# Substitutions in a minibinder against a lumazine-binding protein

The surface covered by this binder combined a helical face, where hydrophobic and charged side chains lay close together, with the exposed edge of a β-strand and the loop leading into it. It belonged to a lumazine-binding protein from Actinomycetota, and the sequence used may represent one domain of that protein.

Target sequence: MNFEQADPAIKKLIADYFEVLHFQDMDLFDKVFHKNCVLYSAQGGELNIRPYDVYREAVANRTSPAELGNTRRDKVLMFDQISPTLALVKPQLEMFGGVMQDYLNIVFLDGQWWVMAKMWEKVGDAE

Starting minibinder, 63 residues: MYRVLEVLYVYEKDGKKRIIVLVRDENGDKYILNIEFDDFMEQVRKGKIKADDELYELIKKLQ

A model of the two together, with the target as the first chain:
Amino acid sequence: MNFEQADPAIKKLIADYFEVLHFQDMDLFDKVFHKNCVLYSAQGGELNIRPYDVYREAVANRTSPAELGNTRRDKVLMFDQISPTLALVKPQLEMFGGVMQDYLNIVFLDGQWWVMAKMWEKVGDAE
Amino acid sequence: MYRVLEVLYVYEKDGKKRIIVLVRDENGDKYILNIEFDDFMEQVRKGKIKADDELYELIKKLQ
Repeated sequence: MNFEQADPAIKKLIADYFEVLHFQDMDLFDKVFHKNCVLYSAQGGELNIRPYDVYREAVANRTSPAELGNTRRDKVLMFDQISPTLALVKPQLEMFGGVMQDYLNIVFLDGQWWVMAKMWEKVGDAE
Repeated sequence: MYRVLEVLYVYEKDGKKRIIVLVRDENGDKYILNIEFDDFMEQVRKGKIKADDELYELIKKLQ
């Protein structure tokens, strides 16, 4: 599916997702990530699970990619929408010297789109 | 070189106008750029970002 044809609210959610990760705007974080969101990685066979509260605290308390002067190349690699309430977005972004790819499950609840699950891996080094 | 597919929105932060755009590069890869509005217009003038005439006129009205 073409991301450029996605609902404007989905495009705004993904734009805000990138802003949150780069600038660590925590008010915007609360508009992007649903409170029941969980993040997962199994990279290298090591399970990492970050429920919303754990992830929010980690993001709020680290030096931001913006403060570190990290480059930005915020891509959308894949978009697929099953229904009015469920879609998948695959972003790629750079932070902390790495290139990260995610599978974001997004859902429509209470009049807005939310990131409800994220699975991520580092796939390379930033140039 | 990027081609603008869509202006997602324009907003102010710290007294500076910013633009968020969905763009596509020469390989067909899609990016979301968030840059200062003046920098965006400069990159369009330099040919690093392309917008068709109708979209460019719309963007100028957001100035």

Every structure and binding outcome here was computed rather than measured.

In the starting model, the binder's first strand lay against the helical face, and its second placed Leu22 against target Phe3 and Glu4. Its third strand ran along the exposed edge, making backbone hydrogen bonds to target Asp74 and Val76. Each round was built on and compared with the best design so far, called the reference.

## Round 1: L5Y and Y31E

Computationally, the binder carrying L5Y and Y31E bound far less well than the reference. On the binder's first strand, Leu5 had rested against target Glu4. On its third, Tyr31 had lain across target Arg73, Asp74 and Lys75, hydrogen bonding to the lysine. The variant could not be placed reliably on the target. Added bulk at position 5 or the lost ring at position 31 might have been responsible, and neither substitution was kept.

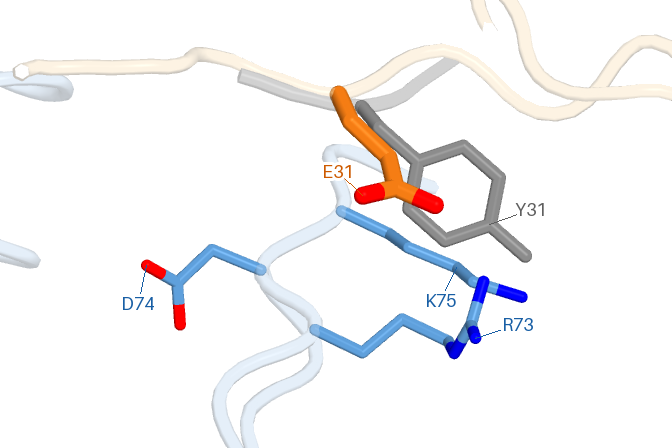
Y31E is shown beside target Arg73, Asp74 and Lys75, with the old side chain gray, the new one orange and target residues blue. The close-ups each come from a single predicted structure, whose polar contacts are dashed; the description keeps to bonds found in a majority of the models.

## Round 2: N34E

The N34E variant was dropped, with far worse predicted binding. Binder Asn34, on the third strand, had touched and hydrogen bonded to target Glu19. An amide can donate a hydrogen bond to a carboxylate, whereas a charged glutamate cannot and also repels it. That mismatch was a likely cause, although the variant gave no dependable binding geometry to inspect.

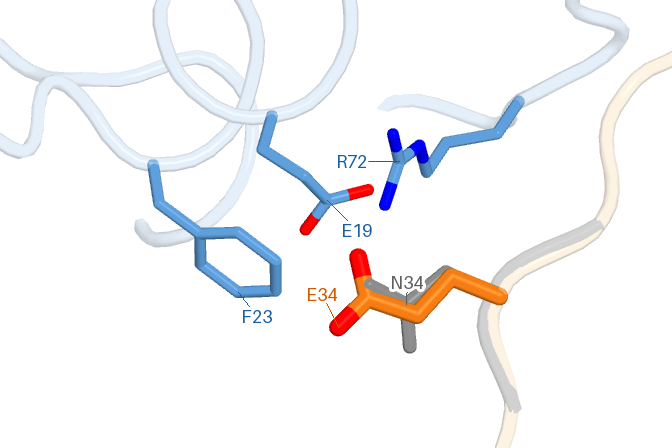
N34E is laid onto the earlier design's pose near target Glu19, Phe23 and Arg72.

## Round 3: Y31A and I32K

Predicted engagement of the target by the Y31A and I32K variant waned sharply, and the starting design remained the reference. Binder Ile32 had sat among target Phe3, Ile14, Ala15 and Phe18 while its backbone paired with target Asp74. Lysine would bring a charge into that hydrophobic patch, and alanine next door would remove most of the tyrosine's contact surface. No convincing complex emerged, and the damage could not be assigned to either substitution alone.

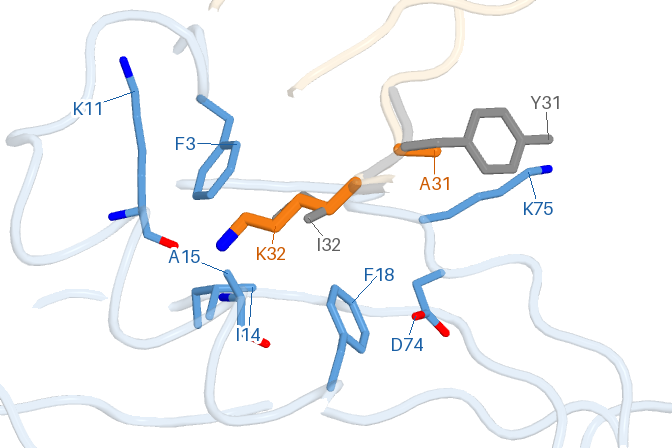
I32K and Y31A are overlaid on the earlier pose with target Phe3, Ile14, Ala15, Phe18, Asp74 and Lys75.

## Round 4: D29T

In the calculations, the binder carrying D29T bound comparably to the reference, which stayed in place. Binder Asp29, on the third strand, had formed a salt bridge with target Lys75. Threonine still touched that lysine, but the charge pair disappeared, as did the hydrogen bond from binder Tyr31. Neither polar interaction therefore seemed essential.

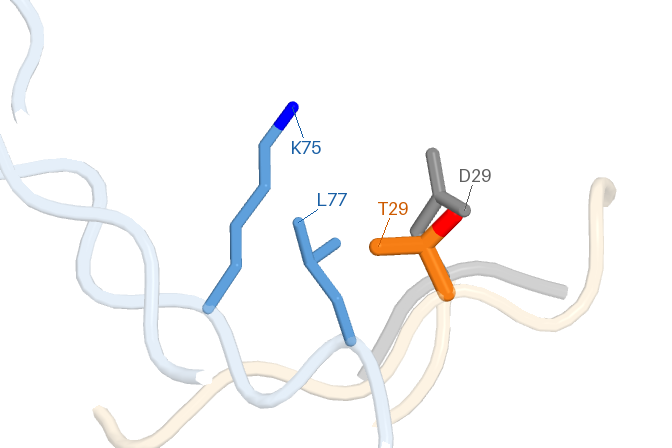
D29T is shown with target Lys75 and Leu77.

## Round 5: L22R and Y31E

The L22R and Y31E variant was one to discard, predicted to bind far worse. Binder Leu22 had supplied a nonpolar surface for target Phe3 and Glu4, and a long, charged arginine plausibly fitted poorly beside the phenylalanine. However, the ring of binder Tyr31 was removed from target Arg73, Asp74 and Lys75 at the same time. The modelled placement was too uncertain to separate these effects.

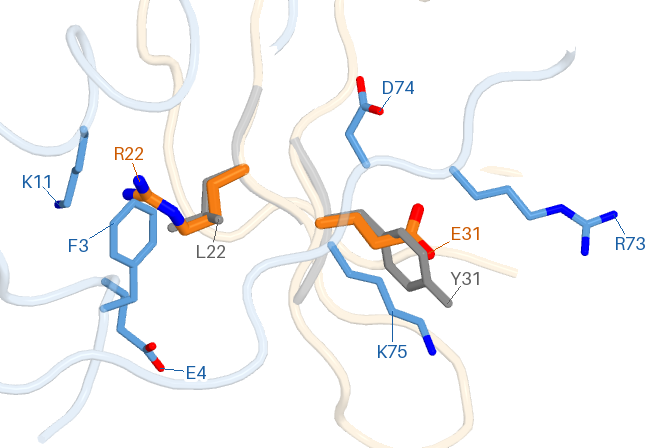
Y31E and L22R are laid onto the earlier pose near target Phe3, Glu4, Arg73, Asp74 and Lys75.

## Round 6: L8E and D29K

With L8E and D29K, computed binding compared very unfavorably with the reference, and both were left behind. Binder Leu8, on the first strand, had leaned on target Lys11, while binder Asp29 had paired with target Lys75. The variant had no trustworthy pose.

Glutamate might look like a good partner for lysine, but leucine can pack along lysine's hydrocarbon stem, and that packing may have mattered more. D29K also set a positive charge beside another, potentially a harsher change than the neutral threonine of round 4.

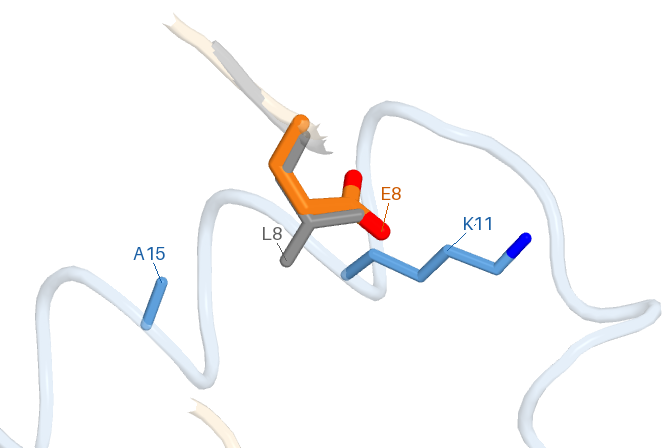
L8E is overlaid on the earlier pose beside target Lys11 and Ala15.

## Round 7: E6W and L22H

Modelled engagement by the E6W and L22H variant fell steeply, leaving the reference unchanged. Binder Glu6, on the first strand, had touched target Lys11 and formed a salt bridge that tryptophan could not reproduce. Histidine replaced binder Leu22 with a more polar ring beside target Phe3. Either change could have contributed, and the prediction settled on no clear arrangement.

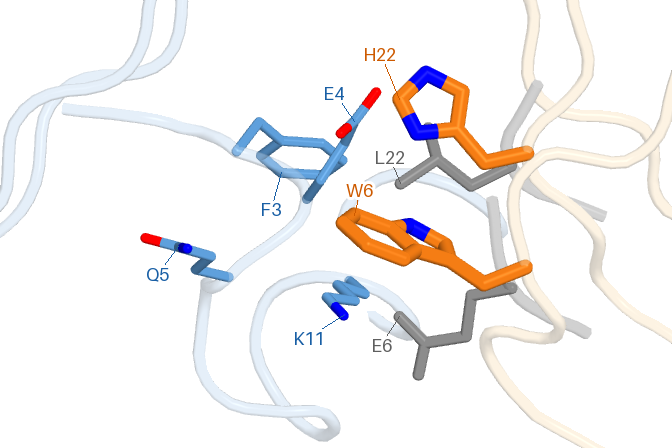
L22H and E6W are shown with target Phe3, Glu4, Gln5 and Lys11.

## Round 8: K30L

The K30L variant was a keeper, predicted to bind the target far better, and it became the reference. Binder Lys30, on the third strand, had lain against target Glu4 and formed a salt bridge with it. Leucine gave up those contacts but kept the backbone hydrogen bond to target Val76. Binder Leu22 also lost contact with target Glu4, and binder Ile32 with target Phe3.

These losses did not explain the gain. One possibility was that leucine better suited the nonpolar surroundings of target Phe3 and Val76, helping to shield the paired strands from water.

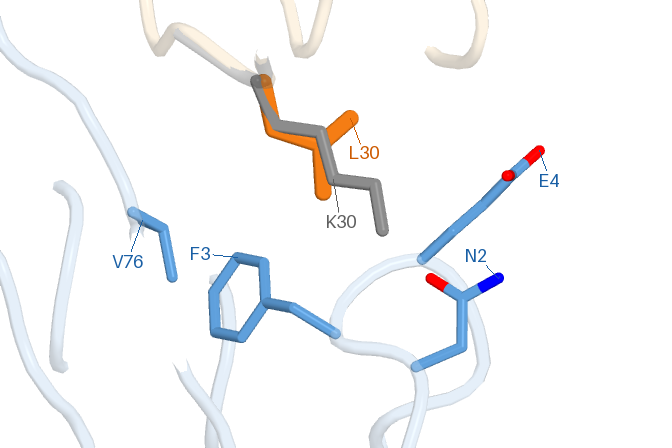
K30L is shown among target Asn2, Phe3, Glu4 and Val76.

## Round 9: D29Y

Predicted engagement by the D29Y variant persisted essentially unchanged, so the substitution was not carried forward. Tyrosine exchanged the aspartate's contact and salt bridge with target Lys75 for packing against target Leu77, and binder Ile32 regained contact with target Phe3. The new nonpolar contacts may have offset the lost charge pair, or this position may simply have contributed little.

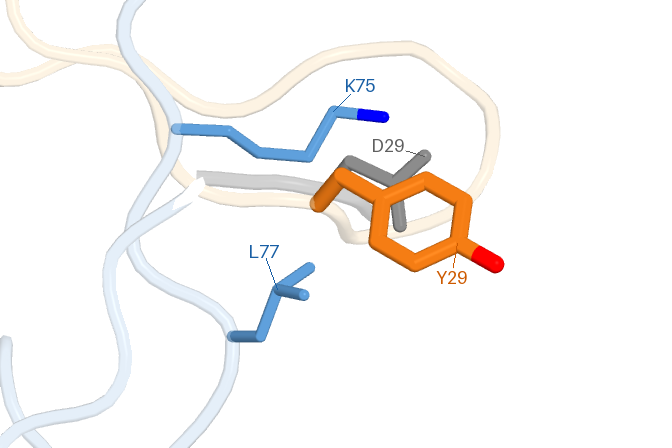
D29Y appears beside target Lys75 and Leu77.

## Round 10: D29W

Computationally, the binder carrying D29W bound about as well as the reference, and aspartate was retained. Tryptophan reached both target Lys75 and Leu77 but made no salt bridge, and binder Tyr11 lost a hydrogen bond to target Glu19. Together with the threonine and tyrosine results, this suggested that binder position 29 accepted neutral side chains of very different sizes without rewarding extra surface.

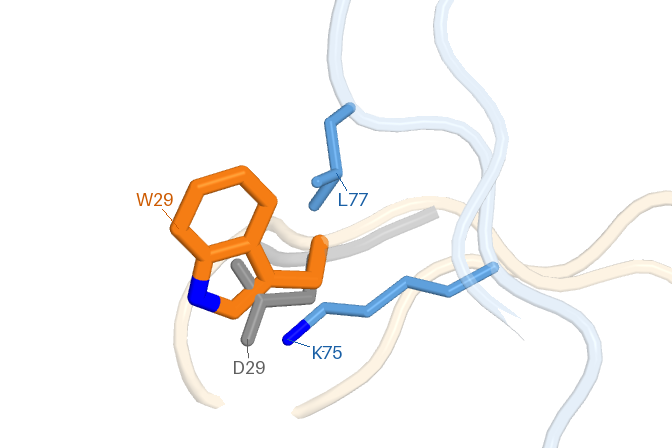
D29W is drawn with target Lys75 and Leu77.

## Round 11: Y31E

The Y31E variant brought no real gain or loss in predicted binding and was not adopted. In the reference, binder Tyr31 had rested on target Arg73 and Lys75. Glutamate kept the lysine contact and formed a salt bridge with the arginine, as did binder Asp25. Elsewhere, binder Leu22 regained target Glu4, while binder Ile20 lost contact with target Glu19.

Charge pairing apparently could replace aromatic packing at this basic spot. That shifted suspicion toward L5Y and L22R in rounds 1 and 5, although those variants lacked Leu30, which might have cushioned the change here.

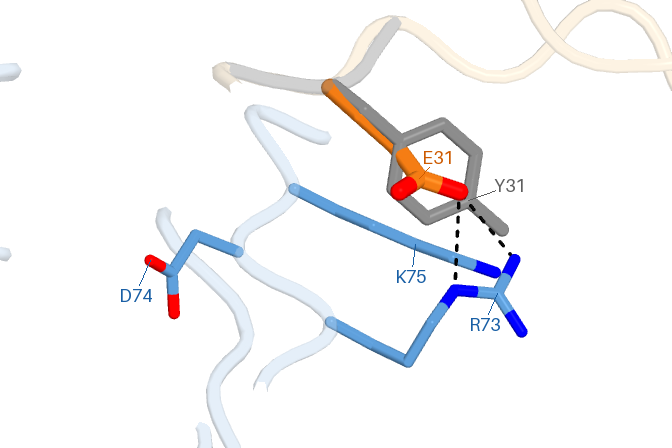
Y31E appears with target Arg73, Asp74 and Lys75.

## Round 12: L8K and L22R

Engagement by the L8K and L22R variant was predicted to weaken greatly, and the pair was discarded. Binder Leu8 had contacted target Lys11, and binder Leu22 target Phe3, but no reliable complex was obtained after the exchange. Lysine would face a like charge and arginine would disturb a hydrophobic contact. Every variant replacing either leucine had fared badly, though always with a second substitution present.

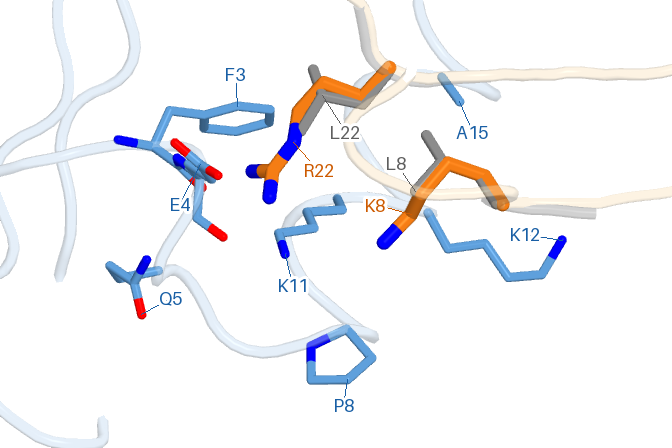
L8K and L22R are laid onto the earlier pose near target Phe3, Glu4, Lys11, Lys12 and Ala15.

## Round 13: K13R and I20V

Computed binding with K13R and I20V compared favorably with the reference, and both were carried forward alongside K30L. Binder Lys13, on the first strand, had touched only target Phe23. Arginine lay against target Glu19, Phe23 and Asp25 and formed salt bridges with the acids. On the second strand, binder Ile20 had contacted target Glu19, whereas the smaller valine merely grazed target Ala15.

New packing also appeared between binder Tyr9 and target Ala15, binder Tyr11 and target Glu19, and binder Arg18 and target Phe23, while binder Asn34 stopped packing against target Glu19. Arginine's broad, flat guanidinium group seemed well suited to an aromatic ring flanked by acids, but valine may have helped by making room, so the credit belonged to the pair.

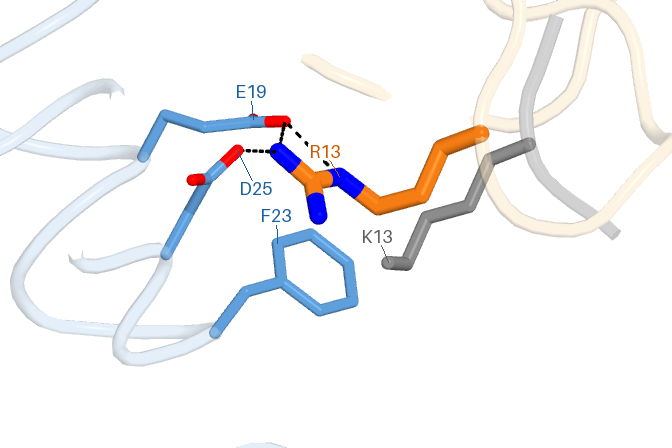
K13R is shown with target Glu19, Phe23 and Asp25.

## Round 14: A51V

The A51V variant was neither a gain nor a loss in predicted affinity, and the reference stood. Binder position 51 lay in a loop, where neither alanine nor valine made lasting contact with the target. The added bulk presumably had no bearing on the interface.

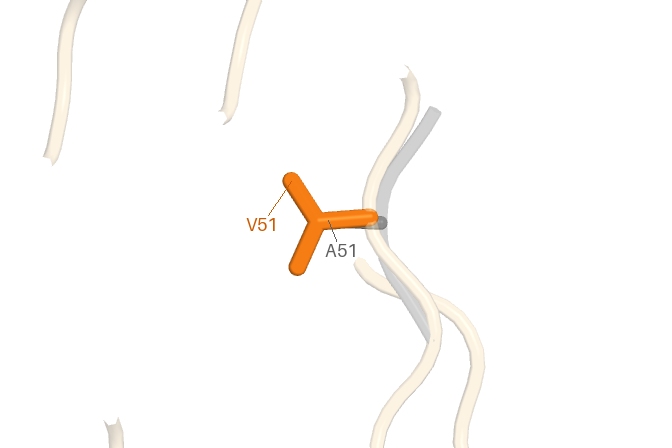
A51V is shown with no target residue close enough to be drawn.

## Round 15: Y9H

Modelled engagement by the Y9H variant held roughly steady, and tyrosine stayed. Binder Tyr9, on the first strand, had covered target Lys12 and Ala15 and hydrogen bonded to target Asp16. Histidine kept only the lysine contact. A smaller ring thus seemed sufficient, perhaps because water could replace the lost hydrogen bond at little cost.

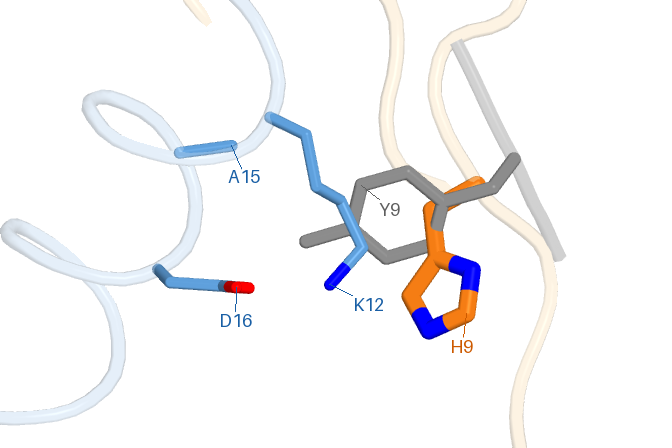
Y9H is drawn beside target Lys12, Ala15 and Asp16.

## Round 16: R13F

Computationally, the binder carrying R13F bound less well than the reference and was dropped. Phenylalanine kept none of the arginine's steady contacts with target Glu19, Phe23 and Asp25. Binder Tyr11 also lost its hydrogen bond and packing with target Glu19, and binder Arg18 left target Phe23. Renewed packing of binder Glu6 on target Lys11 and binder Asn34 on target Glu19 did not compensate.

This single substitution supported a real contribution from binder Arg13. An aromatic ring apparently could not stand in for its reach and positive charge.

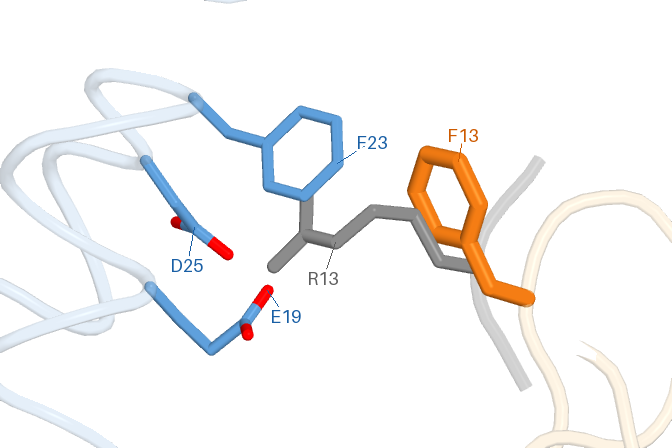
R13F appears with target Glu19, Phe23 and Asp25.

## Round 17: L5N

The L5N variant came out about even in predicted binding and was not kept. Like binder Leu5, asparagine touched target Glu4, and it added a hydrogen bond to that residue. Binder Leu30 gained contact with target Glu4, and binder Ile32 with target Val76. The extra contacts brought no clear benefit, possibly because the new hydrogen bond only replaced bonds to water.

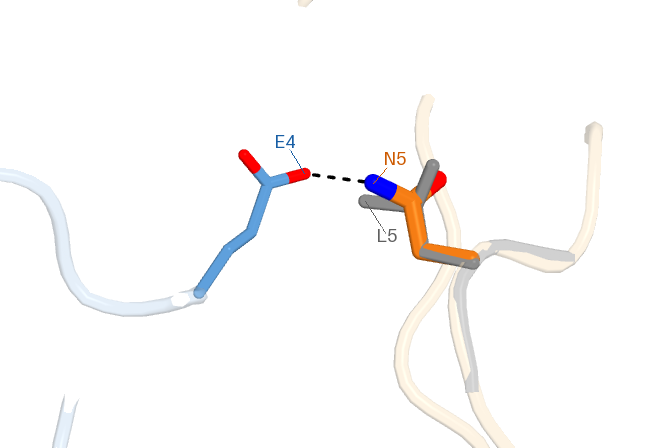
L5N is shown beside target Glu4.

## The design carrying K13R, I20V and K30L

The best design overall was the reference from round 13, which was predicted to bind far better than the start.

Final sequence: MYRVLEVLYVYERDGKKRIVVLVRDENGDLYILNIEFDDFMEQVRKGKIKADDELYELIKKLQ

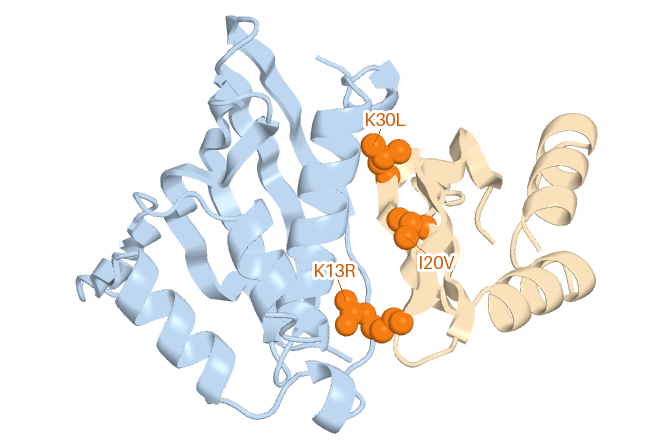
The whole final complex is shown with the target pale blue, the binder pale orange and the side chains changed by K13R, I20V and K30L as orange spheres.

## What this target wanted from a binder

The predictions favored a strand paired with the target's edge, through the backbones of binder positions 30 and 32, and supported by nonpolar side chains. Leucine was much preferred to lysine at position 30 and touched target Phe3 in the final model. Binder Ile32 covered target Phe3, Ile14, Ala15 and Phe18, with binder Leu22 against target Phe3 and binder Leu8 along target Lys11.

Around target Glu19, Phe23 and Asp25, the predictions favored positive charge and hydrogen bond donors. The binder supplied these through Arg13, which arrived together with Val20, and through Tyr11 and Asn34. Binder positions 5, 9, 29, 31 and 51 tolerated the single substitutions tried without improving.

The clearest things to avoid were glutamate at binder position 34 and phenylalanine in place of Arg13. Charged or polar replacements at binder positions 8, 22 and 32 also looked unfavorable, although that evidence came entirely from paired substitutions, as did the evidence against L5Y, E6W, D29K and Y31A.